The target is an Mce family protein from Gordonia amarae, possibly a single domain of it.

Target sequence: MLFTGNGDDDEAGRAQALAAATTGVTTMLTADPADAEGFADRVIGTSAGQRRDQLTAARDSLIDAARGLATPSTGNVIVAGLRSDPTDGDAEGSTAQALLVAEASDPELVGSTAQGDRITLSVRLLRTADGWRITGAVPVKAGS

Starting nanobody, numbered sequentially along the chain: EVQLVESGGGLVQAGGSLRLSCVASGITDDLVYMAWYRQPPGNERDWVATIRIGSTSYADSVKGRFTVSRDNAKNTLYLQMNSLEPEDTATYYCWDLIRIIWGQGTLVTVSS

Co-folded model of the target and the binder:
Amino acid sequence: MLFTGNGDDDEAGRAQALAAATTGVTTMLTADPADAEGFADRVIGTSAGQRRDQLTAARDSLIDAARGLATPSTGNVIVAGLRSDPTDGDAEGSTAQALLVAEASDPELVGSTAQGDRITLSVRLLRTADGWRITGAVPVKAGS
Amino acid sequence: EVQLVESGGGLVQAGGSLRLSCVASGITDDLVYMAWYRQPPGNERDWVATIRIGSTSYADSVKGRFTVSRDNAKNTLYLQMNSLEPEDTATYYCWDLIRIIWGQGTLVTVSS
């Protein structure tokens, strides 16, 4: 049986969604108190949909989070994978879900209270006209 | 899934006190990064206070009068408001920075 299709578009969609998830999570974990407004604008910029609207409405809270740091925070994505193929390849309107494991110098920035350095995030993504963006990111309980 | 519900608002005379509560439901982890905002009638929402695991911060207009606290056993965020002034009249909202959700708000009216 031969399987043919738009493999390039499906492969591009998977790769671009994963890259956007990785970039977005790294952005959420990377904050410099000397550039707190930049941090807020970058986190908003990696977002789309209701998430973007809500973050925009609470931009001051993002600024306060960065300004509250004693030293710059950094993050590193250790592993990332899609939970499912994008719904429509790399086309606008396509959606995807990803699971990411990251290390963070300030894990509170993504809601971690764990004593360890590692966090797991479930990320929802949307292909916008300008590329893939995050529409949701929530910590996932480790150890099940 | 996760919902924030504020309560404890009401009518109080200037100089009085109120304690607001924000109960989080549908949570599997602790409350980590939470804030209070307020929206005076006819105005935009203003930041009031933020609580992290190891720190709190306050807007200048409420410093020394308001205290934010958290009880993770009850998934509840509190705002203790003392020495209330008419300018504190607003709808008070609880905000979860991480989950990107607002509560529905509770109205505080401070009469002279």
């Amino acid at each position: 049986m031969l399987f043919t299709g738009n493999g390039d578009d499906d492969e591009a969609g998977r790769a671009q969604a994963l890259a956007a998830a990785t970039t977005g999570v790294t952005t959420m974990l990377t904050a410099d108190p000397a550039d707190a407004e930049g941090f807020a604008d970058r986190v908003i910029g990696t977002s789309a949909g209701q998430r973007r609207d809500q973050l925009t409405a609470a931009r001051d809270s993002l600024i306060d989070a960065a300004r509250g740091l004693a030293t710059p925070s950094t993050g590193n994505v250790i592993v990332a994978g899609l939970r499912s193929d994008p719904t429509d390849g790399d086309a606008e309107g396509s959606t995807a879900q990803a699971l990411l494991v990251a290390e963070a110098s300030d894990p509170e920035l993504v809601g971690s209270t764990a004593q360890g350095d590692r966090i797991t995030l479930s990320v929802r993504l949307l292909r916008t006209a300008d590329g893939w963006r995050i529409t949701g990111a929530v910590p996932v309980k480790a150890g099940s | 899934e996760v919902q924030l519900v504020e309560s404890g608002g009401g009518l109080v005379q200037a100089g009085g006190s109120l304690r607001l509560s924000c109960v989080a439901s549908g949570i599997t982890d602790d409350l980590v990064y939470m804030a209070w905002y307020r929206q005076p009638p006819g105005n935009e929402r203003d930041w009031v206070a933020t609580i992290r695991i190891g720190s709190t911060s306050y807007a200048d207009s409420v410093k020394g009068r308001f205290t934010v606290s958290r009880d993770n056993a009850k998934n509840t965020l509190y705002l203790q408001m003392n020495s209330l002034e008419p300018e504190d009249t607003a709808t008070y909202y609880c905000w979860d920075l991480i989950r990107i959700i607002w509560g529905q708000g509770t109205l505080v009216t401070v009469s002279s």

All structures and binding outcomes here come from computation, and none is measured.

## Round 1: Tyr33Arg

Relative to the starting design, Tyr33Arg makes the predicted interaction with the target much weaker. The binder's Tyr33, in CDR1, only grazes target Ala65, Glu108 and Leu109. With arginine, the complex cannot be modelled reliably. Despite the nearby glutamate, a long, charged side chain may be hard to accommodate beside alanine and leucine.

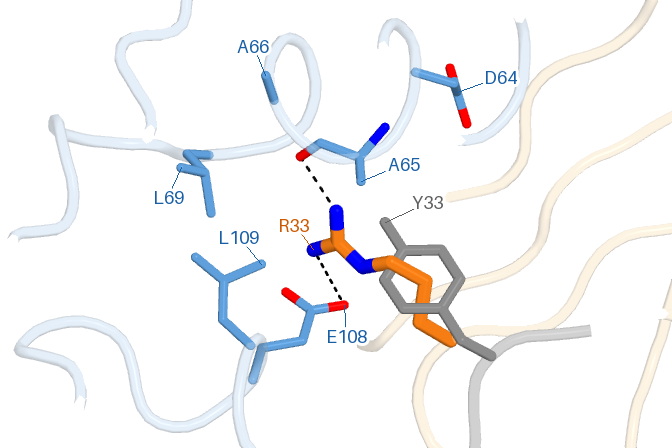
Tyr33Arg near target Ala65, Glu108 and Leu109, with the old side chain gray, the new one orange and target residues blue. Here and below, any dashes link polar atoms that lie close in one sampled model; a bond that most other predictions lack is treated as absent in the text.

## Round 2: Val32Ile

Val32Ile is predicted to leave the nanobody a far poorer binder than the starting design. Val32, in CDR1, rests against target Glu108 and Gly111, whereas the isoleucine variant has no dependable placement. Glycine lets a neighbor approach the backbone closely, so there may be no room for even one extra carbon.

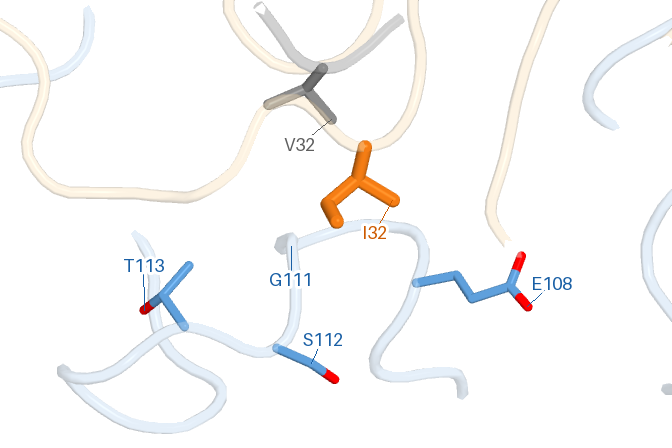
Val32Ile beside target Glu108 and Gly111.

## Round 3: Arg52Tyr

The Arg52Tyr variant is expected to bind much worse than the starting design. Arg52, in CDR2, forms salt bridges with target Asp106 and Glu108. Tyrosine has no positive charge to offer this acidic pair, which probably explains why no convincing binding arrangement emerges.

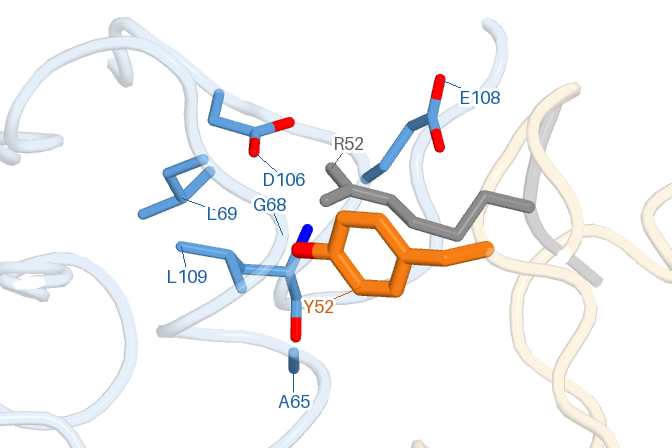
Arg52Tyr, overlaid on the earlier pose, near target Asp106 and Glu108.

## Round 4: Ile53Thr

Introducing Ile53Thr into the starting design lowers its predicted affinity. Ile53, in CDR2, lies against target Glu108 and hydrogen-bonds to it through the backbone. Threonine keeps the branched shape but is smaller and more polar. Reduced packing may matter in this setting, though the variant's placement is too uncertain to tell.

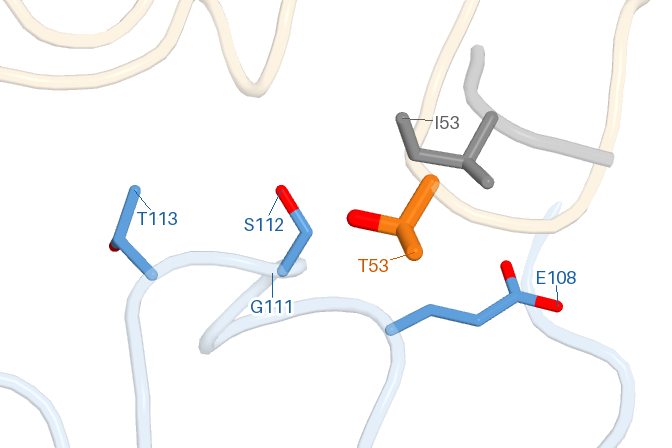
Ile53Thr near target Glu108 and Thr113.

## Round 5: Arg52Asn

Relative to the starting design, Arg52Asn greatly weakens the modelled interaction. The arginine's salt bridges to target Asp106 and Glu108 give way to an unsettled complex. Asparagine can donate hydrogen bonds, but it is short and neutral. Together with the tyrosine result, this suggests that polarity cannot replace charge and reach.

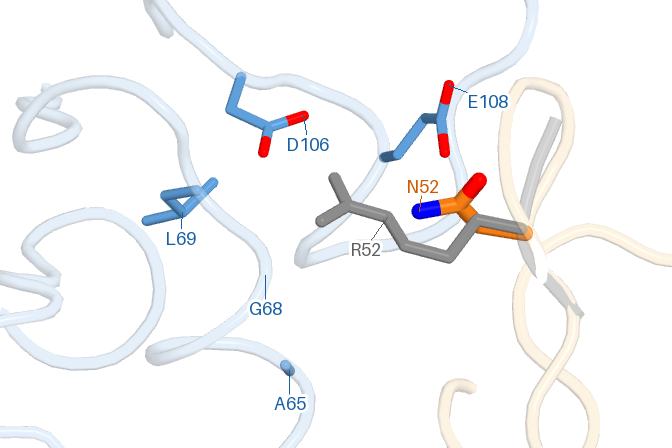
Arg52Asn, overlaid on the earlier pose, near target Asp106 and Glu108.

## Round 6: Val32Met

Against the starting design, Val32Met is predicted to give a much poorer binder. Valine's packing on target Glu108 and Gly111 has no reliable counterpart in the variant. Flexible methionine and branched isoleucine are both larger than valine, so limited space is a plausible common cause.

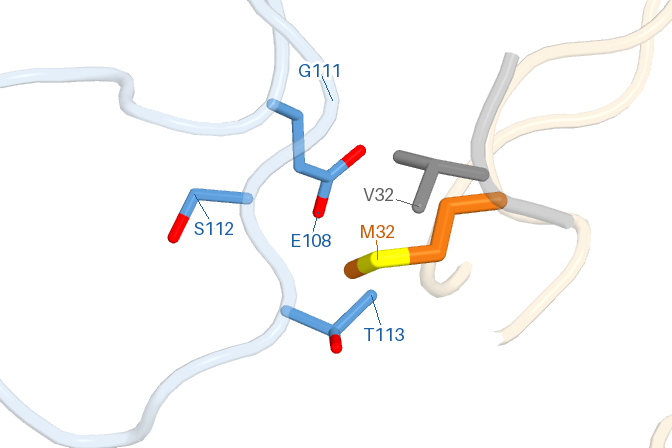
Val32Met, overlaid on the earlier pose, beside target Glu108 and Gly111.

## Round 7: Ile53Lys

The Ile53Lys variant binds far worse than the starting design in the prediction. Lysine could in principle pair with target Glu108, which Ile53 touches, but no trustworthy complex forms. A compact side chain may suit this spot better than a long, mobile one.

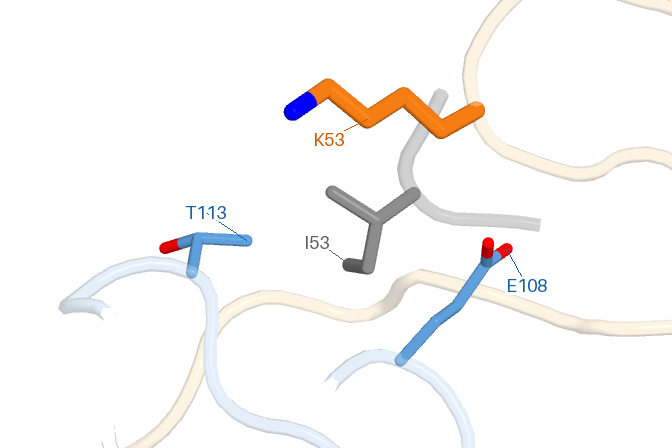
Ile53Lys near target Glu108 and Thr113.

## Round 8: Gly54Glu

Introducing Gly54Glu into the starting design sharply lowers its computed affinity. Gly54, in CDR2, has no consistent target contact, and the glutamate variant's position is unresolved, so contacts offer no explanation. One possibility is repulsion, since this loop faces the acidic Asp106 and Glu108 of the target.

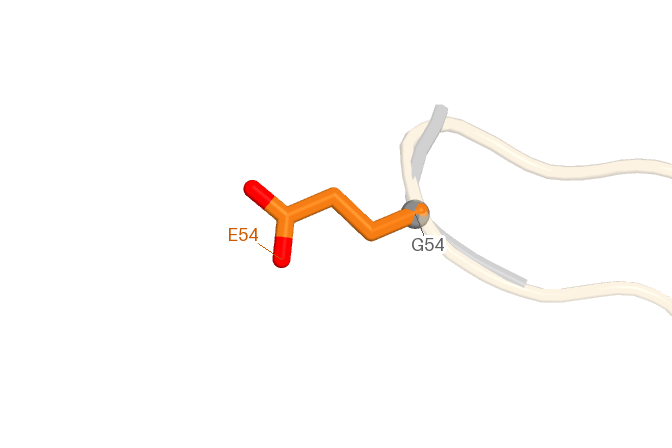
Gly54Glu, overlaid on the earlier pose, with no target residue close enough to draw.

## Round 9: Ile98Leu

Relative to the starting design, Ile98Leu makes the predicted interaction much weaker. Ile98, in CDR3, sits against target Val110 and Gly111, while the leucine variant finds no secure fit. The two side chains are the same size and similarly nonpolar, so the position of the branch appears to matter.

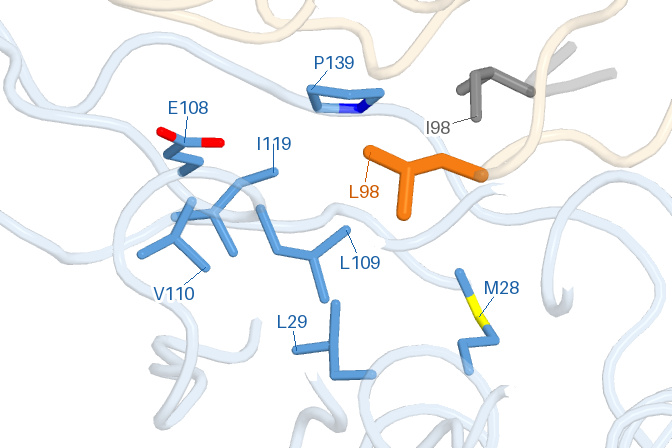
Ile98Leu near target Leu109, Val110 and Pro139.

## Round 10: Gly54Ser

Against the starting design, Gly54Ser is predicted to give a far better binder. Where glycine has no lasting contact, Ser54 hydrogen-bonds to target Glu108 through both its backbone and its side chain. A small, neutral hydroxyl suits a carboxylate in a way that glutamate cannot. The binder also shifts on the target, so the gain may extend beyond these bonds. This variant becomes the best design so far.

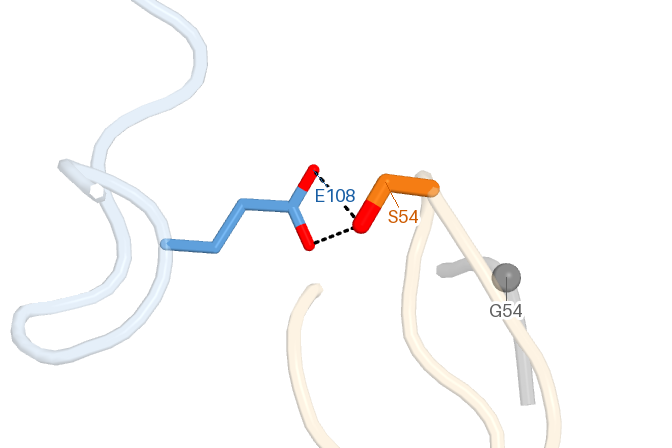
Gly54Ser beside target Glu108.

## Round 11: Tyr33Leu

The Tyr33Leu variant is expected to bind better than the best design so far. In the shifted arrangement, Tyr33 packs against target Ala65 and Leu109, while leucine keeps only the Ala65 contact.

The binder's framework contacts adjust too. Tyr37 trades a hydrogen bond to target Asp64 for one to the backbone of Ala58, against which it also packs, and Trp47 gains contact with target Asp60. In CDR3, Trp95 stops packing against target Ser61. A smaller nonpolar residue may let the binder settle more comfortably along this helix. Leu33 is carried forward with Ser54.

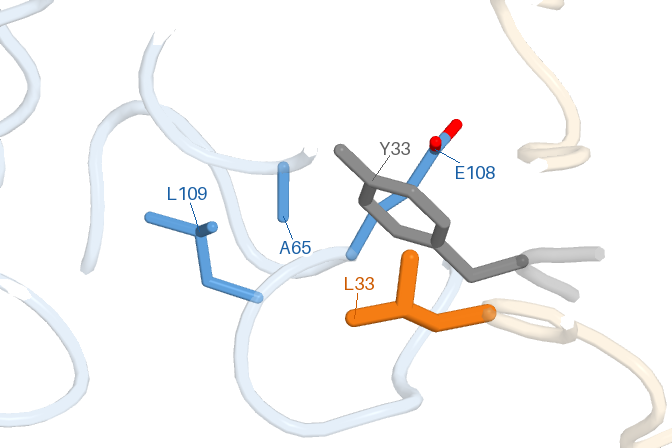
Tyr33Leu near target Ala65, Glu108 and Leu109.

## Round 12: Ile98Phe

Introducing Ile98Phe into the best design so far greatly lowers its predicted affinity. Ile98 here touches target Val110, Gly111 and Val138, but phenylalanine leaves the docking uncertain. As with leucine, nonpolar character is not enough, which suggests a site that selects for isoleucine's shape.

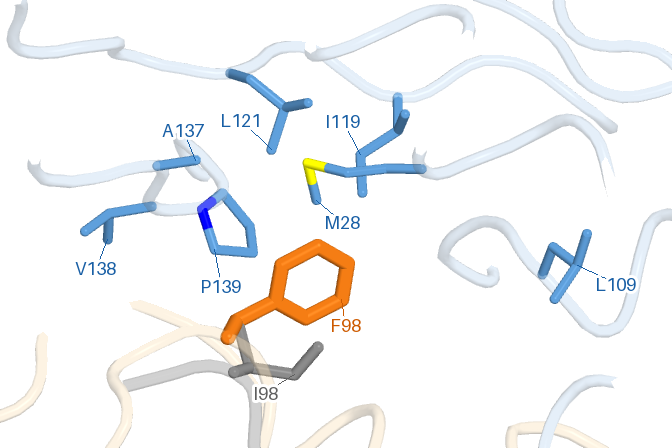
Ile98Phe near target Leu109, Val138 and Pro139.

## Round 13: Ile53Thr

Relative to the best design so far, Ile53Thr makes the modelled interaction stronger. Threonine keeps the packing against target Glu108 and hydrogen-bonds to it through its side chain, replacing isoleucine's backbone bond. Meanwhile, the binder's Ser54 loses both bonds to Glu108, and Arg52 loses one to the backbone of target Ala65, so the contacts alone do not explain the gain.

The same substitution is unfavorable in round 4. Ser54 and Leu33 may together position the loop so that the hydroxyl becomes useful, though their separate roles are untested. Thr53 is kept.

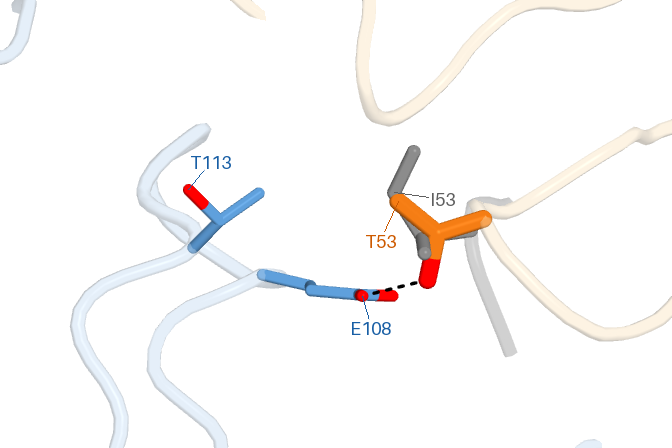
Ile53Thr near target Glu108 and Thr113.

## Round 14: Asp29Glu

Against the best design so far, Asp29Glu is predicted to leave binding essentially unchanged. Asp29, in CDR1, forms a salt bridge with target Lys141. The longer glutamate merely lies against that lysine, while the binder's Thr28 gains a backbone hydrogen bond to it. These changes may offset each other, and Asp29 stays.

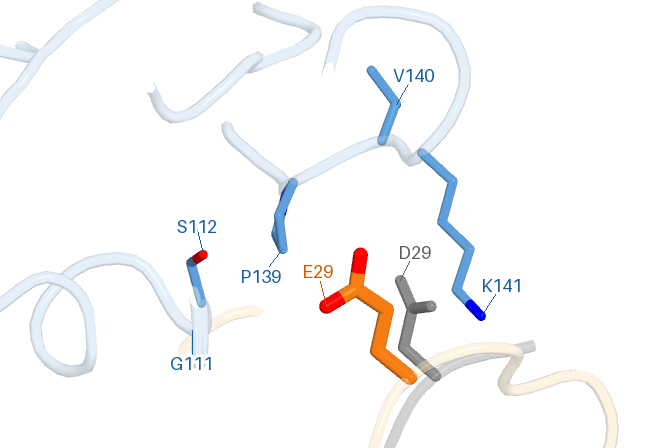
Asp29Glu near target Pro139 and Lys141.

## Round 15: Leu33His

The Leu33His variant is expected to bind much worse than the best design so far. Leucine packs against target Ala65, whereas histidine only brushes Ala65 and Glu108. The binder's Ile100 also loses contact with target Arg51. A polar ring probably fits the alanine surface poorly, consistent with leucine outperforming tyrosine and tyrosine outperforming arginine. Leu33 stays.

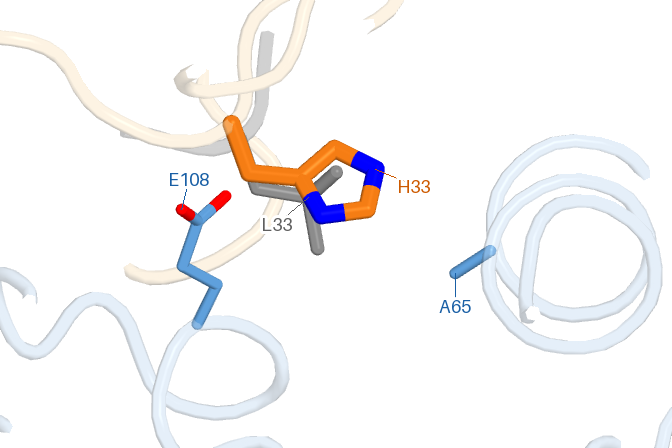
Leu33His near target Ala65 and Glu108.

## The resulting design

The best design overall carries Tyr33Leu, Ile53Thr and Gly54Ser. It is predicted to bind far better than the starting nanobody, with a confidently modelled interface.

Final sequence: EVQLVESGGGLVQAGGSLRLSCVASGITDDLVLMAWYRQPPGNERDWVATIRTSSTSYADSVKGRFTVSRDNAKNTLYLQMNSLEPEDTATYYCWDLIRIIWGQGTLVTVSS

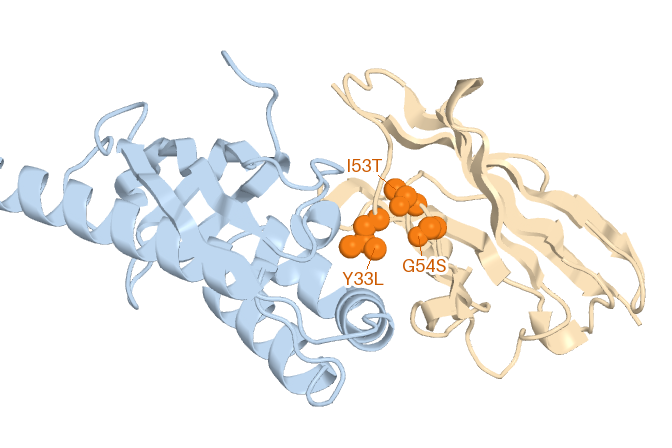
The whole final complex, with the target pale blue, the binder pale orange and side chains that differ from the start as orange spheres.

## What this target wants

Around target Asp106 and Glu108, the predictions favor a long, positive side chain at binder position 52 and compact, neutral hydrogen-bond donors next to it. Arg52 bridges both acids, and Thr53 bonds to Glu108, although threonine helps only in the design already carrying Leu33 and Ser54. Serine at 54 brings the largest gain, even though its direct bonds do not persist.

For packing, the predictions favor closely fitted aliphatic residues: Val32 against target Glu108 and Gly111, Leu33 against Ala65, and Ile98 against Val110 and Gly111. Either aspartate or glutamate serves at position 29, beside target Lys141.

The helical stretch from target Arg51 to Asp64 supports the rest of the interface. The binder's Tyr37, Trp47, Trp95, Leu97, Ile100 and Trp102 pack along it, while Thr50 and Ser57 hydrogen-bond to Asp64. These positions are not varied, so their preferences remain untested.

The predictions argue against extra bulk at 32, charged or polar ring side chains at 33, loss of the charge at 52, lysine at 53, glutamate at 54, and reshaping the side chain at 98, even to leucine.